The binder covered a largely helical surface near the amino terminus of SpoIIID, a transcriptional regulator of sporulation in Bacillota. Acidic side chains lay along this surface among aromatic and aliphatic ones, with arginines in the adjoining loops.

Target sequence: MRDYIEERAVEIADYIIENSATVRQTAKQFRISKSTVHKDVTERLLQINPSLAQEARKVLDMNKSERHIRGGMATREKYLHQHLRQM

Starting antibody Fv: VH: QVQLQQSAAELARPGASVKMSCKASGYVLTSLSVHWVKQRPGQGLEWIGYIRLNYDKTEYNQNFKDKTTLTADKSSSTAYMQLNSLTSEDSAVYYCARIDFKEFAYYWGQGTLVTVSA VL: DIVLTQSPASLAVSLGQRATISCRASESLSLDGLNLLNWFQQTPGQPPKLLIYGASNLASGVPARFSGSGSGTDFSLNIHPMEEDDTAMYFCQQNLEYPYTFGGGTKLEIK

Predicted complex (target, then binder):
Amino acid sequence: MRDYIEERAVEIADYIIENSATVRQTAKQFRISKSTVHKDVTERLLQINPSLAQEARKVLDMNKSERHIRGGMATREKYLHQHLRQM
Amino acid sequence: QVQLQQSAAELARPGASVKMSCKASGYVLTSLSVHWVKQRPGQGLEWIGYIRLNYDKTEYNQNFKDKTTLTADKSSSTAYMQLNSLTSEDSAVYYCARIDFKEFAYYWGQGTLVTVSA
Amino acid sequence: DIVLTQSPASLAVSLGQRATISCRASESLSLDGLNLLNWFQQTPGQPPKLLIYGASNLASGVPARFSGSGSGTDFSLNIHPMEEDDTAMYFCQQNLEYPYTFGGGTKLEIK
């Protein structure tokens, strides 16, 4: 693993944790692809600092849960709107 | 903004050791790394190594592995470099630096001058 | 170790003209679409200052008269128009792999 990539992986994890950042936000900030961000935090960072990798992953999982909750709320709102119209 | 404050200039005799510091202040991430660079008078720059304060991870340029010891105190956000078995070849300014990959920035200390004289 | 060769070692440029400094690497600095080559400016008694990162990206607060180009093994720093404050030493640096290495430097001054 090239040494630049190891340093970057740690920096990415710090950014995610400190800012509660999504993969997309992180990719934009570091000017790399979303798949590179994911690989840095999951595969690469586990080899370097497993504890930091776990902390970063917890933030990313929380962000996915928020998207799922928001999506479920939008679906519920649509259902309620359709129901009210039938009345 | 990270600010790096280095310890004062050192005057030492051949064979002695010196230990210098690099204290980070301002906005500091939980994972701080400090790089060290040597510059002899009128000469170019040589990378010595780095230390990541929160994990005590070090990397050395092999040319400096037997000359230098990098340590840190994360509670004070301070990195240290010790130079051993000093010779006139060690007379130089030593810089510490922080590289910020998300801001694409280098933050440099002001340098610590080491003078080795009989 | 990756060797960086700068040229010229010394350069004098008239005010308002273009200064061009070259850096050649002993192996490719390309990684995943990036070129891991930085340019630094250093005035006497001061630490280095980052001008260009990733071969061509202007660092924050650096005037637009500075620009970088190149890829792989061949890189250039350009200063146009040349101003009095640009009198300094200039170094290229690779941050692809340890040990990070620097070019030998170029002294730039007003003709």

All structures and binding outcomes described here were computed, and none was tested by experiment. Residues are numbered sequentially along each chain, without an antibody numbering scheme. Binder residues carry the prefix HC (heavy chain) or LC (light chain), and unprefixed residues belong to the target. Each round altered the best design so far, the template, and was judged against it.

Round 1 introduced HC p.Leu29Ser/p.Phe101His, which was predicted to impair binding. In the template, HC Phe101 of CDR-H3 lay against Tyr4, Glu7, Arg8, Glu11 and Phe30, whereas HC Leu29 of CDR-H1 only grazed Glu18. The variant could not be placed reliably on the target. A polar imidazole may have suited the partly aromatic site poorly, although the changes were not separated. The starting design remained the template.

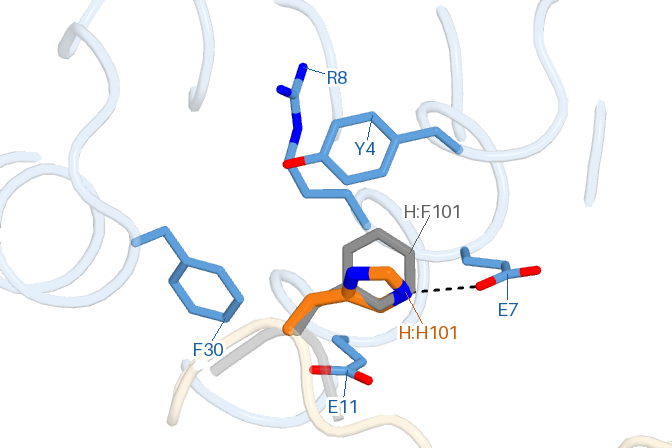
HC p.Phe101His beside Tyr4, Glu7, Arg8, Glu11 and Phe30, with the old side chain in gray, the new one in orange and target residues in blue. Here and below, any dashes link polar atoms that lie close in one sampled model; the text follows the consensus of the predictions, so the two can differ.

In round 2, HC p.Thr30Arg/p.Asp100Leu was predicted to improve binding greatly. Neither original residue had made steady contact with the target. HC Arg30 in CDR-H1 now lay along Asp14 and Glu18 and formed salt bridges with Asp14 and Glu55, while HC Leu100 in CDR-H3 brushed Glu11. That glutamate lost its salt bridge to HC Arg52 but gained backbone hydrogen bonds involving HC Phe101 and HC Lys102. Adding a positive charge and removing a negative one plausibly both suited this acidic face. The pair entered the template.

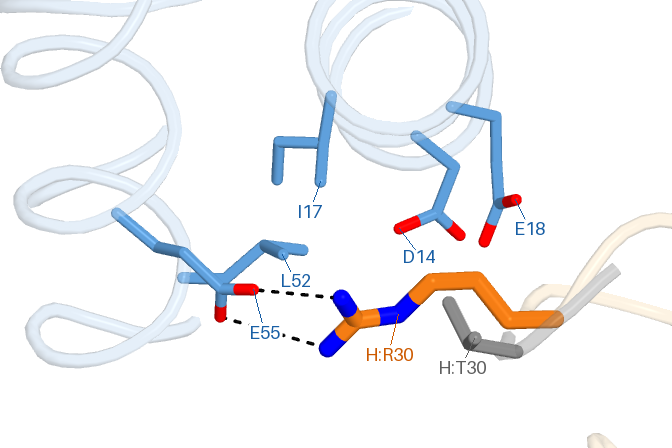
HC p.Thr30Arg with Asp14, Ile17, Glu18, Leu52 and Glu55.

A large impairment of binding was predicted for LC p.Leu96Lys in round 3. The CDR-L3 leucine had rested against Arg2, its backbone hydrogen-bonded to those of Asp3 and Tyr4. Lysine instead put a positive charge near Arg2, and these contacts disappeared, as did the backbone bond between LC Tyr98 and Asp3. Repulsion probably contributed, and a new salt bridge from LC Asp32 to Arg8 did not compensate. The change was discarded.

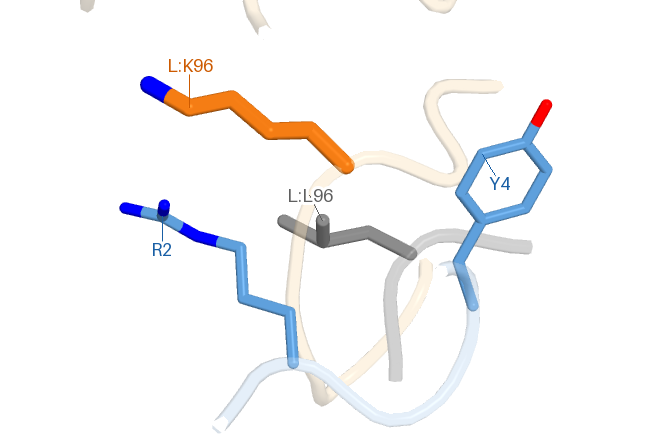
LC p.Leu96Lys with Arg2 and Tyr4.

Round 4 combined HC p.Leu100Tyr with LC p.Leu36Lys and was predicted to impair binding severely. HC Leu100 had only skimmed Glu11, while LC Leu36 of CDR-L1 had lain against Tyr4. No dependable model of the complex emerged. Either added bulk in CDR-H3 or a charge at a hydrophobic contact could have been responsible, and neither change was kept.

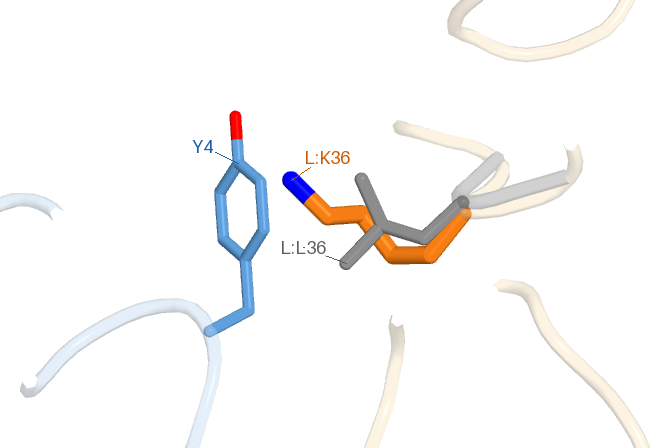
LC p.Leu36Lys beside Tyr4, with the variant laid onto the template's pose.

LC p.Tyr53Asp/p.Glu97Met, in round 5, was predicted to impair binding. The framework residue LC Tyr53 had hydrogen-bonded to Arg31, but the shorter aspartate made no lasting contact despite its complementary charge. In CDR-L3, methionine gave up the salt bridge from LC Glu97 to Arg2 and merely grazed Asp3. Either loss might explain the result, and the template stood.

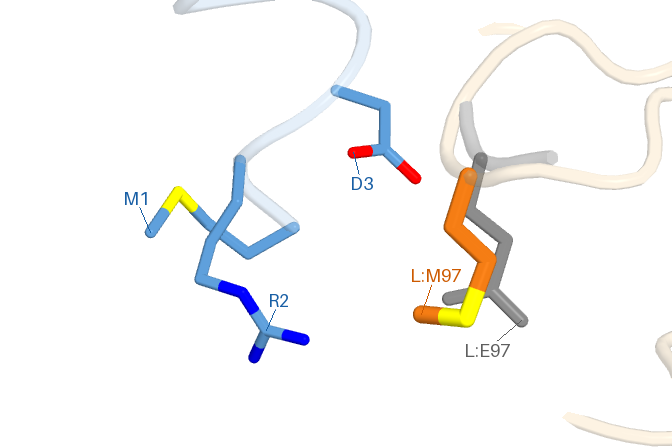
LC p.Glu97Met with Met1, Arg2 and Asp3.

For round 6, HC p.Arg30Thr with LC p.Asn95Asp, the prediction was greatly impaired binding. The reversion removed the side chain that had bridged to Asp14 and Glu55, and the CDR-L3 change placed a negative charge where asparagine had lightly touched Tyr4. The variant's position on the target was uncertain. Both changes made the binder more negative against an acidic surface, a possible cause, and both were dropped.

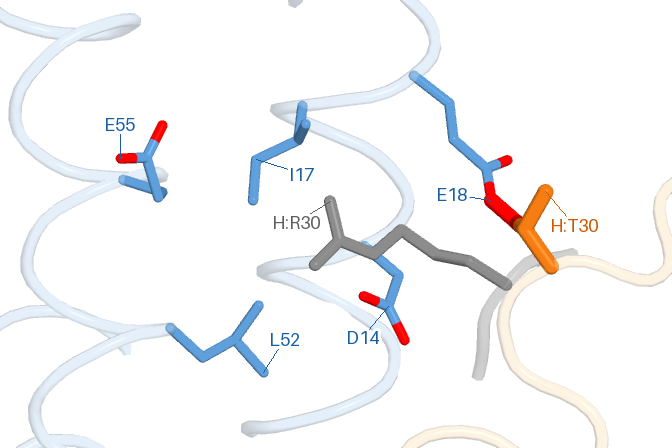
HC p.Arg30Thr with Asp14, Ile17, Glu18, Leu52 and Glu55.

HC p.Tyr50Trp, the change in round 7, was predicted to impair binding markedly. The CDR-H2 tyrosine had made slight contact with Glu6, and tryptophan made equally slight contact with Glu7. Elsewhere, LC Leu96 lost its backbone bond to Asp3. The larger ring may have disturbed the fit, but these contacts hardly explained so large an effect. Tyrosine was retained.

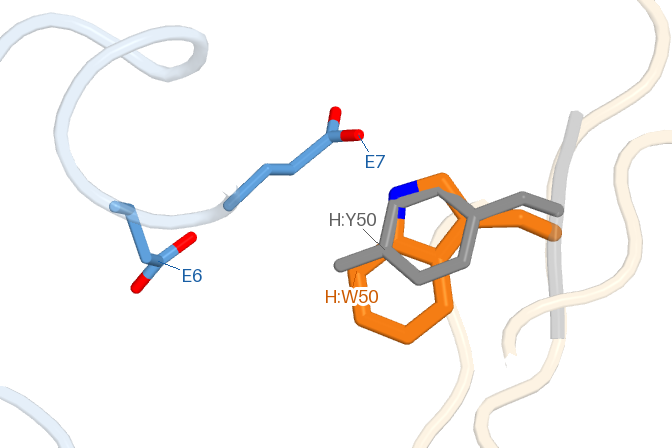
HC p.Tyr50Trp with Glu6 and Glu7.

Round 8 paired HC p.Leu100Asp with LC p.Tyr100Leu, and binding was predicted to be heavily impaired. The former returned a carboxylate to the vicinity of Glu11. The latter removed a CDR-L3 ring that had leaned on Glu7 and hydrogen-bonded to it. With no trustworthy model of the complex, charge repulsion and the lost hydrogen bond both remained possible explanations. The template was unchanged.

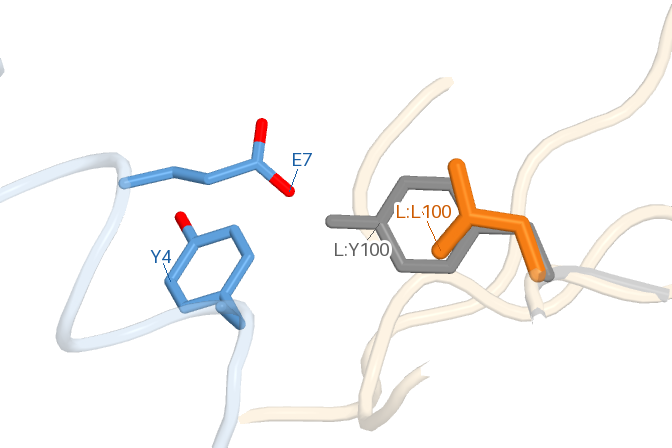
LC p.Tyr100Leu beside Tyr4 and Glu7, with the variant laid onto the template's pose.

In round 9, HC p.Phe101Leu was predicted to improve binding. Leucine kept the phenylalanine's contacts with Tyr4, Arg8, Glu11 and Phe30 and its backbone bond to Glu11, though not its contact with Glu7. HC Tyr27 gained a hydrogen bond to Glu18, while contacts with Asp14, Gln29 and Asp3 lapsed elsewhere. Considered alongside the histidine variant, this suggested that the site favored hydrophobic character without needing a ring. The change was carried forward.

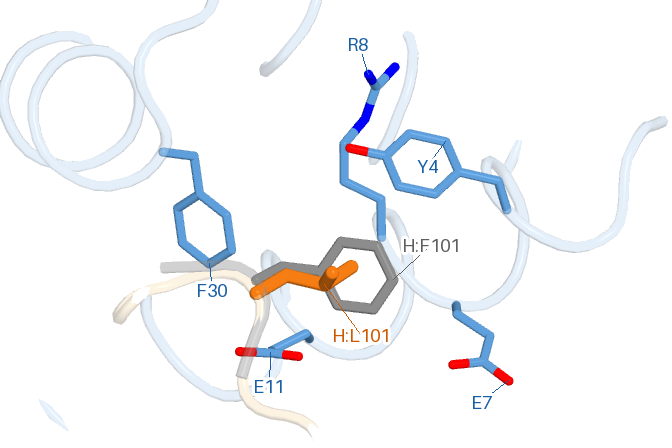
HC p.Phe101Leu with Tyr4, Glu7, Arg8, Glu11 and Phe30.

LC p.Leu36Thr, in round 10, was predicted to leave binding essentially unchanged. Threonine lay against Tyr4 as leucine had, and LC Leu31 and LC Asn95 also closed in on that ring. A backbone bond to Asp3 returned as one to Asp14 was lost. A smaller uncharged residue thus seemed sufficient here, but it offered no advantage and was not adopted.

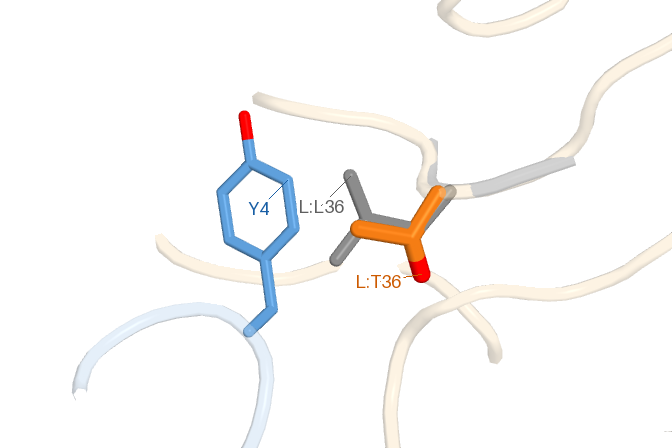
LC p.Leu36Thr with Tyr4.

Impaired binding was predicted for LC p.Glu97Arg in round 11. The charge reversal exchanged the salt bridge with Arg2 for simple contact with Asp3, and HC Arg30 lost a backbone bond to Glu18. As with methionine earlier, loss of the acidic partner for Arg2 was a likely cause. Glutamate stayed in the template.

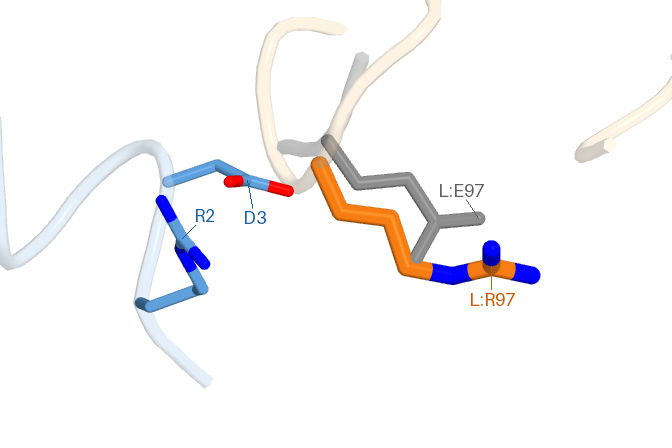
LC p.Glu97Arg with Arg2 and Asp3.

Round 12 brought together HC p.Tyr55Ile and LC p.Leu36Val, with little predicted effect on binding. In CDR-H2, isoleucine settled against Val10 and Asn49, where tyrosine had loosely touched these residues, Asp14 and Leu52. Valine preserved the contact with Tyr4. HC Asn54 gained a hydrogen bond to Asp14, but those from HC Tyr27 to Glu18 and HC Ser31 to Asp14 were lost. Gains and losses apparently balanced, and the template was kept.

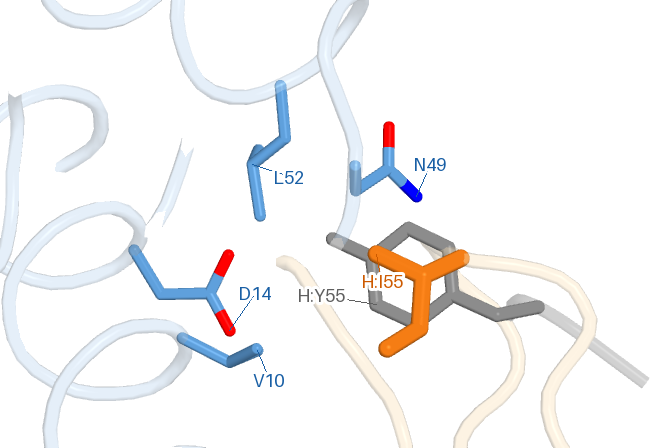
HC p.Tyr55Ile with Val10, Asp14, Asn49 and Leu52.

LC p.Leu96Glu/p.Tyr100Arg, in round 13, was predicted to impair binding substantially. LC Glu96 formed a salt bridge with Arg2, and LC Arg100 formed salt bridges with Asp3 and Glu7, where tyrosine had by now only skimmed Glu7. However, the backbone bond at LC position 96 shifted from Tyr4 to Asp3, and hydrogen bonds from LC Tyr98 to Asp3, LC Tyr53 to Arg31 and HC Tyr27 to Glu18 vanished. The ion pairs may not have repaid the cost of shedding water from the new charges. Since lysine had also fared badly, LC position 96 possibly preferred a nonpolar residue. The pair was rejected.

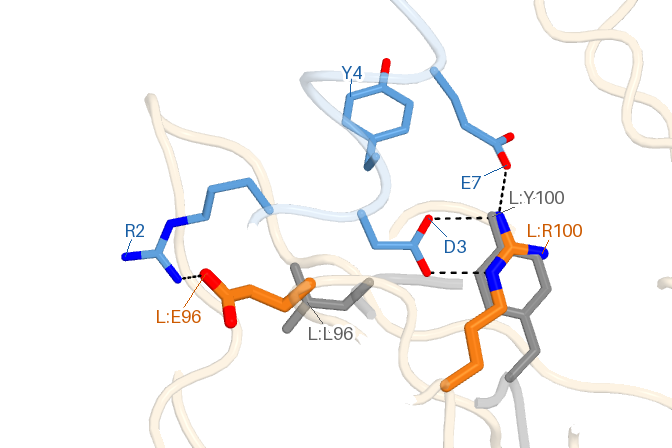
LC p.Leu96Glu/p.Tyr100Arg with Arg2, Asp3, Tyr4 and Glu7.

In round 14, HC p.Arg30Lys/p.His35Phe was predicted to leave binding about the same. Lysine gave up the arginine's salt bridges to Asp14 and Glu55 and only brushed Glu18, while neither residue at HC position 35 in CDR-H1 touched the target consistently. HC Ser31, HC Lys102 and LC Tyr100 gained contacts with Asp14, Gln29 and Glu7, respectively. Set against the threonine reversion, this hinted that positive charge mattered more than particular salt bridges, although both variants carried a second change. The template was not replaced.

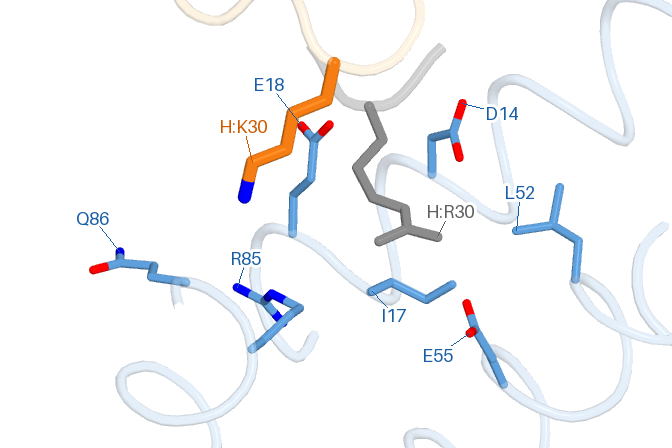
HC p.Arg30Lys with Asp14, Ile17, Glu18, Leu52 and Glu55.

Round 15 joined HC p.Leu29Ser to LC p.Tyr98Met and was predicted to improve binding. Serine grazed Glu18 just as leucine had. In CDR-L3, methionine kept the tyrosine's backbone bond to Asp3 and its contact with Asp3 and Glu7, but not the hydrogen bond to Glu7. LC Leu96 regained its backbone bond to Asp3, and HC Tyr55 moved against Leu52, while HC Arg30 loosened its contact with Glu18. Neither change could be credited alone, although the tolerance of serine here pointed to histidine as the likelier liability in round 1. Both were adopted.

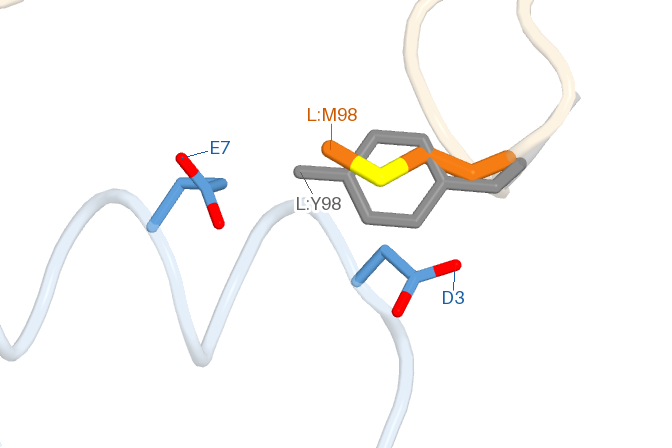
LC p.Tyr98Met with Asp3 and Glu7.

This design was the best overall. It carried HC p.Leu29Ser/p.Thr30Arg/p.Asp100Leu/p.Phe101Leu and LC p.Tyr98Met, had a confidently modelled interface, and was predicted to bind far better than the starting antibody.

Final sequence: VH: QVQLQQSAAELARPGASVKMSCKASGYVSRSLSVHWVKQRPGQGLEWIGYIRLNYDKTEYNQNFKDKTTLTADKSSSTAYMQLNSLTSEDSAVYYCARILLKEFAYYWGQGTLVTVSA VL: DIVLTQSPASLAVSLGQRATISCRASESLSLDGLNLLNWFQQTPGQPPKLLIYGASNLASGVPARFSGSGSGTDFSLNIHPMEEDDTAMYFCQQNLEMPYTFGGGTKLEIK

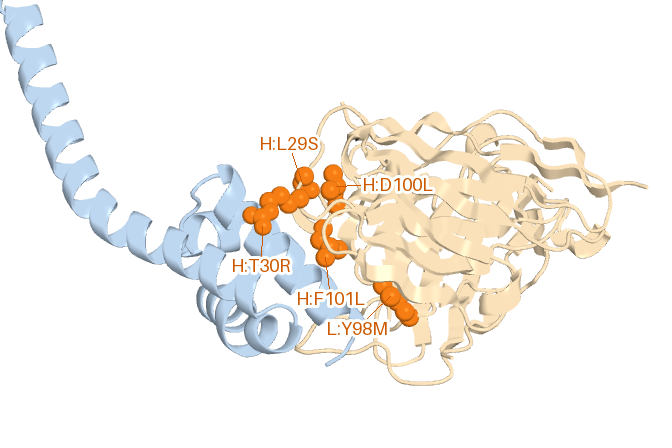
The whole final complex, with the target in pale blue, the binder in pale orange and side chains that differ from the start as orange spheres.

Taken together, the predictions favored a positive side chain at HC position 30, facing Asp14, Glu18 and Glu55, and an uncharged leucine at HC position 100 near Glu11. They favored leucine at HC position 101 between Tyr4 and Phe30, with HC Lys102 and HC Phe104 extending the contact to Tyr15 and Arg31. Around Arg2, they preferred leucine at LC position 96 and glutamate at LC position 97, with the CDR-L3 backbone bonded to Asp3 and Tyr4. Methionine served at LC position 98, and leucine, threonine or valine at LC position 36. The predictions argued against tryptophan at HC position 50, charge at LC position 96 and loss of the acid at LC position 97. Less certainly, since the evidence came from paired changes, they disfavored histidine at HC position 101, lysine at LC position 36, and replacing LC Tyr53 or LC Tyr100. Extra salt bridges did not in themselves secure better predicted binding.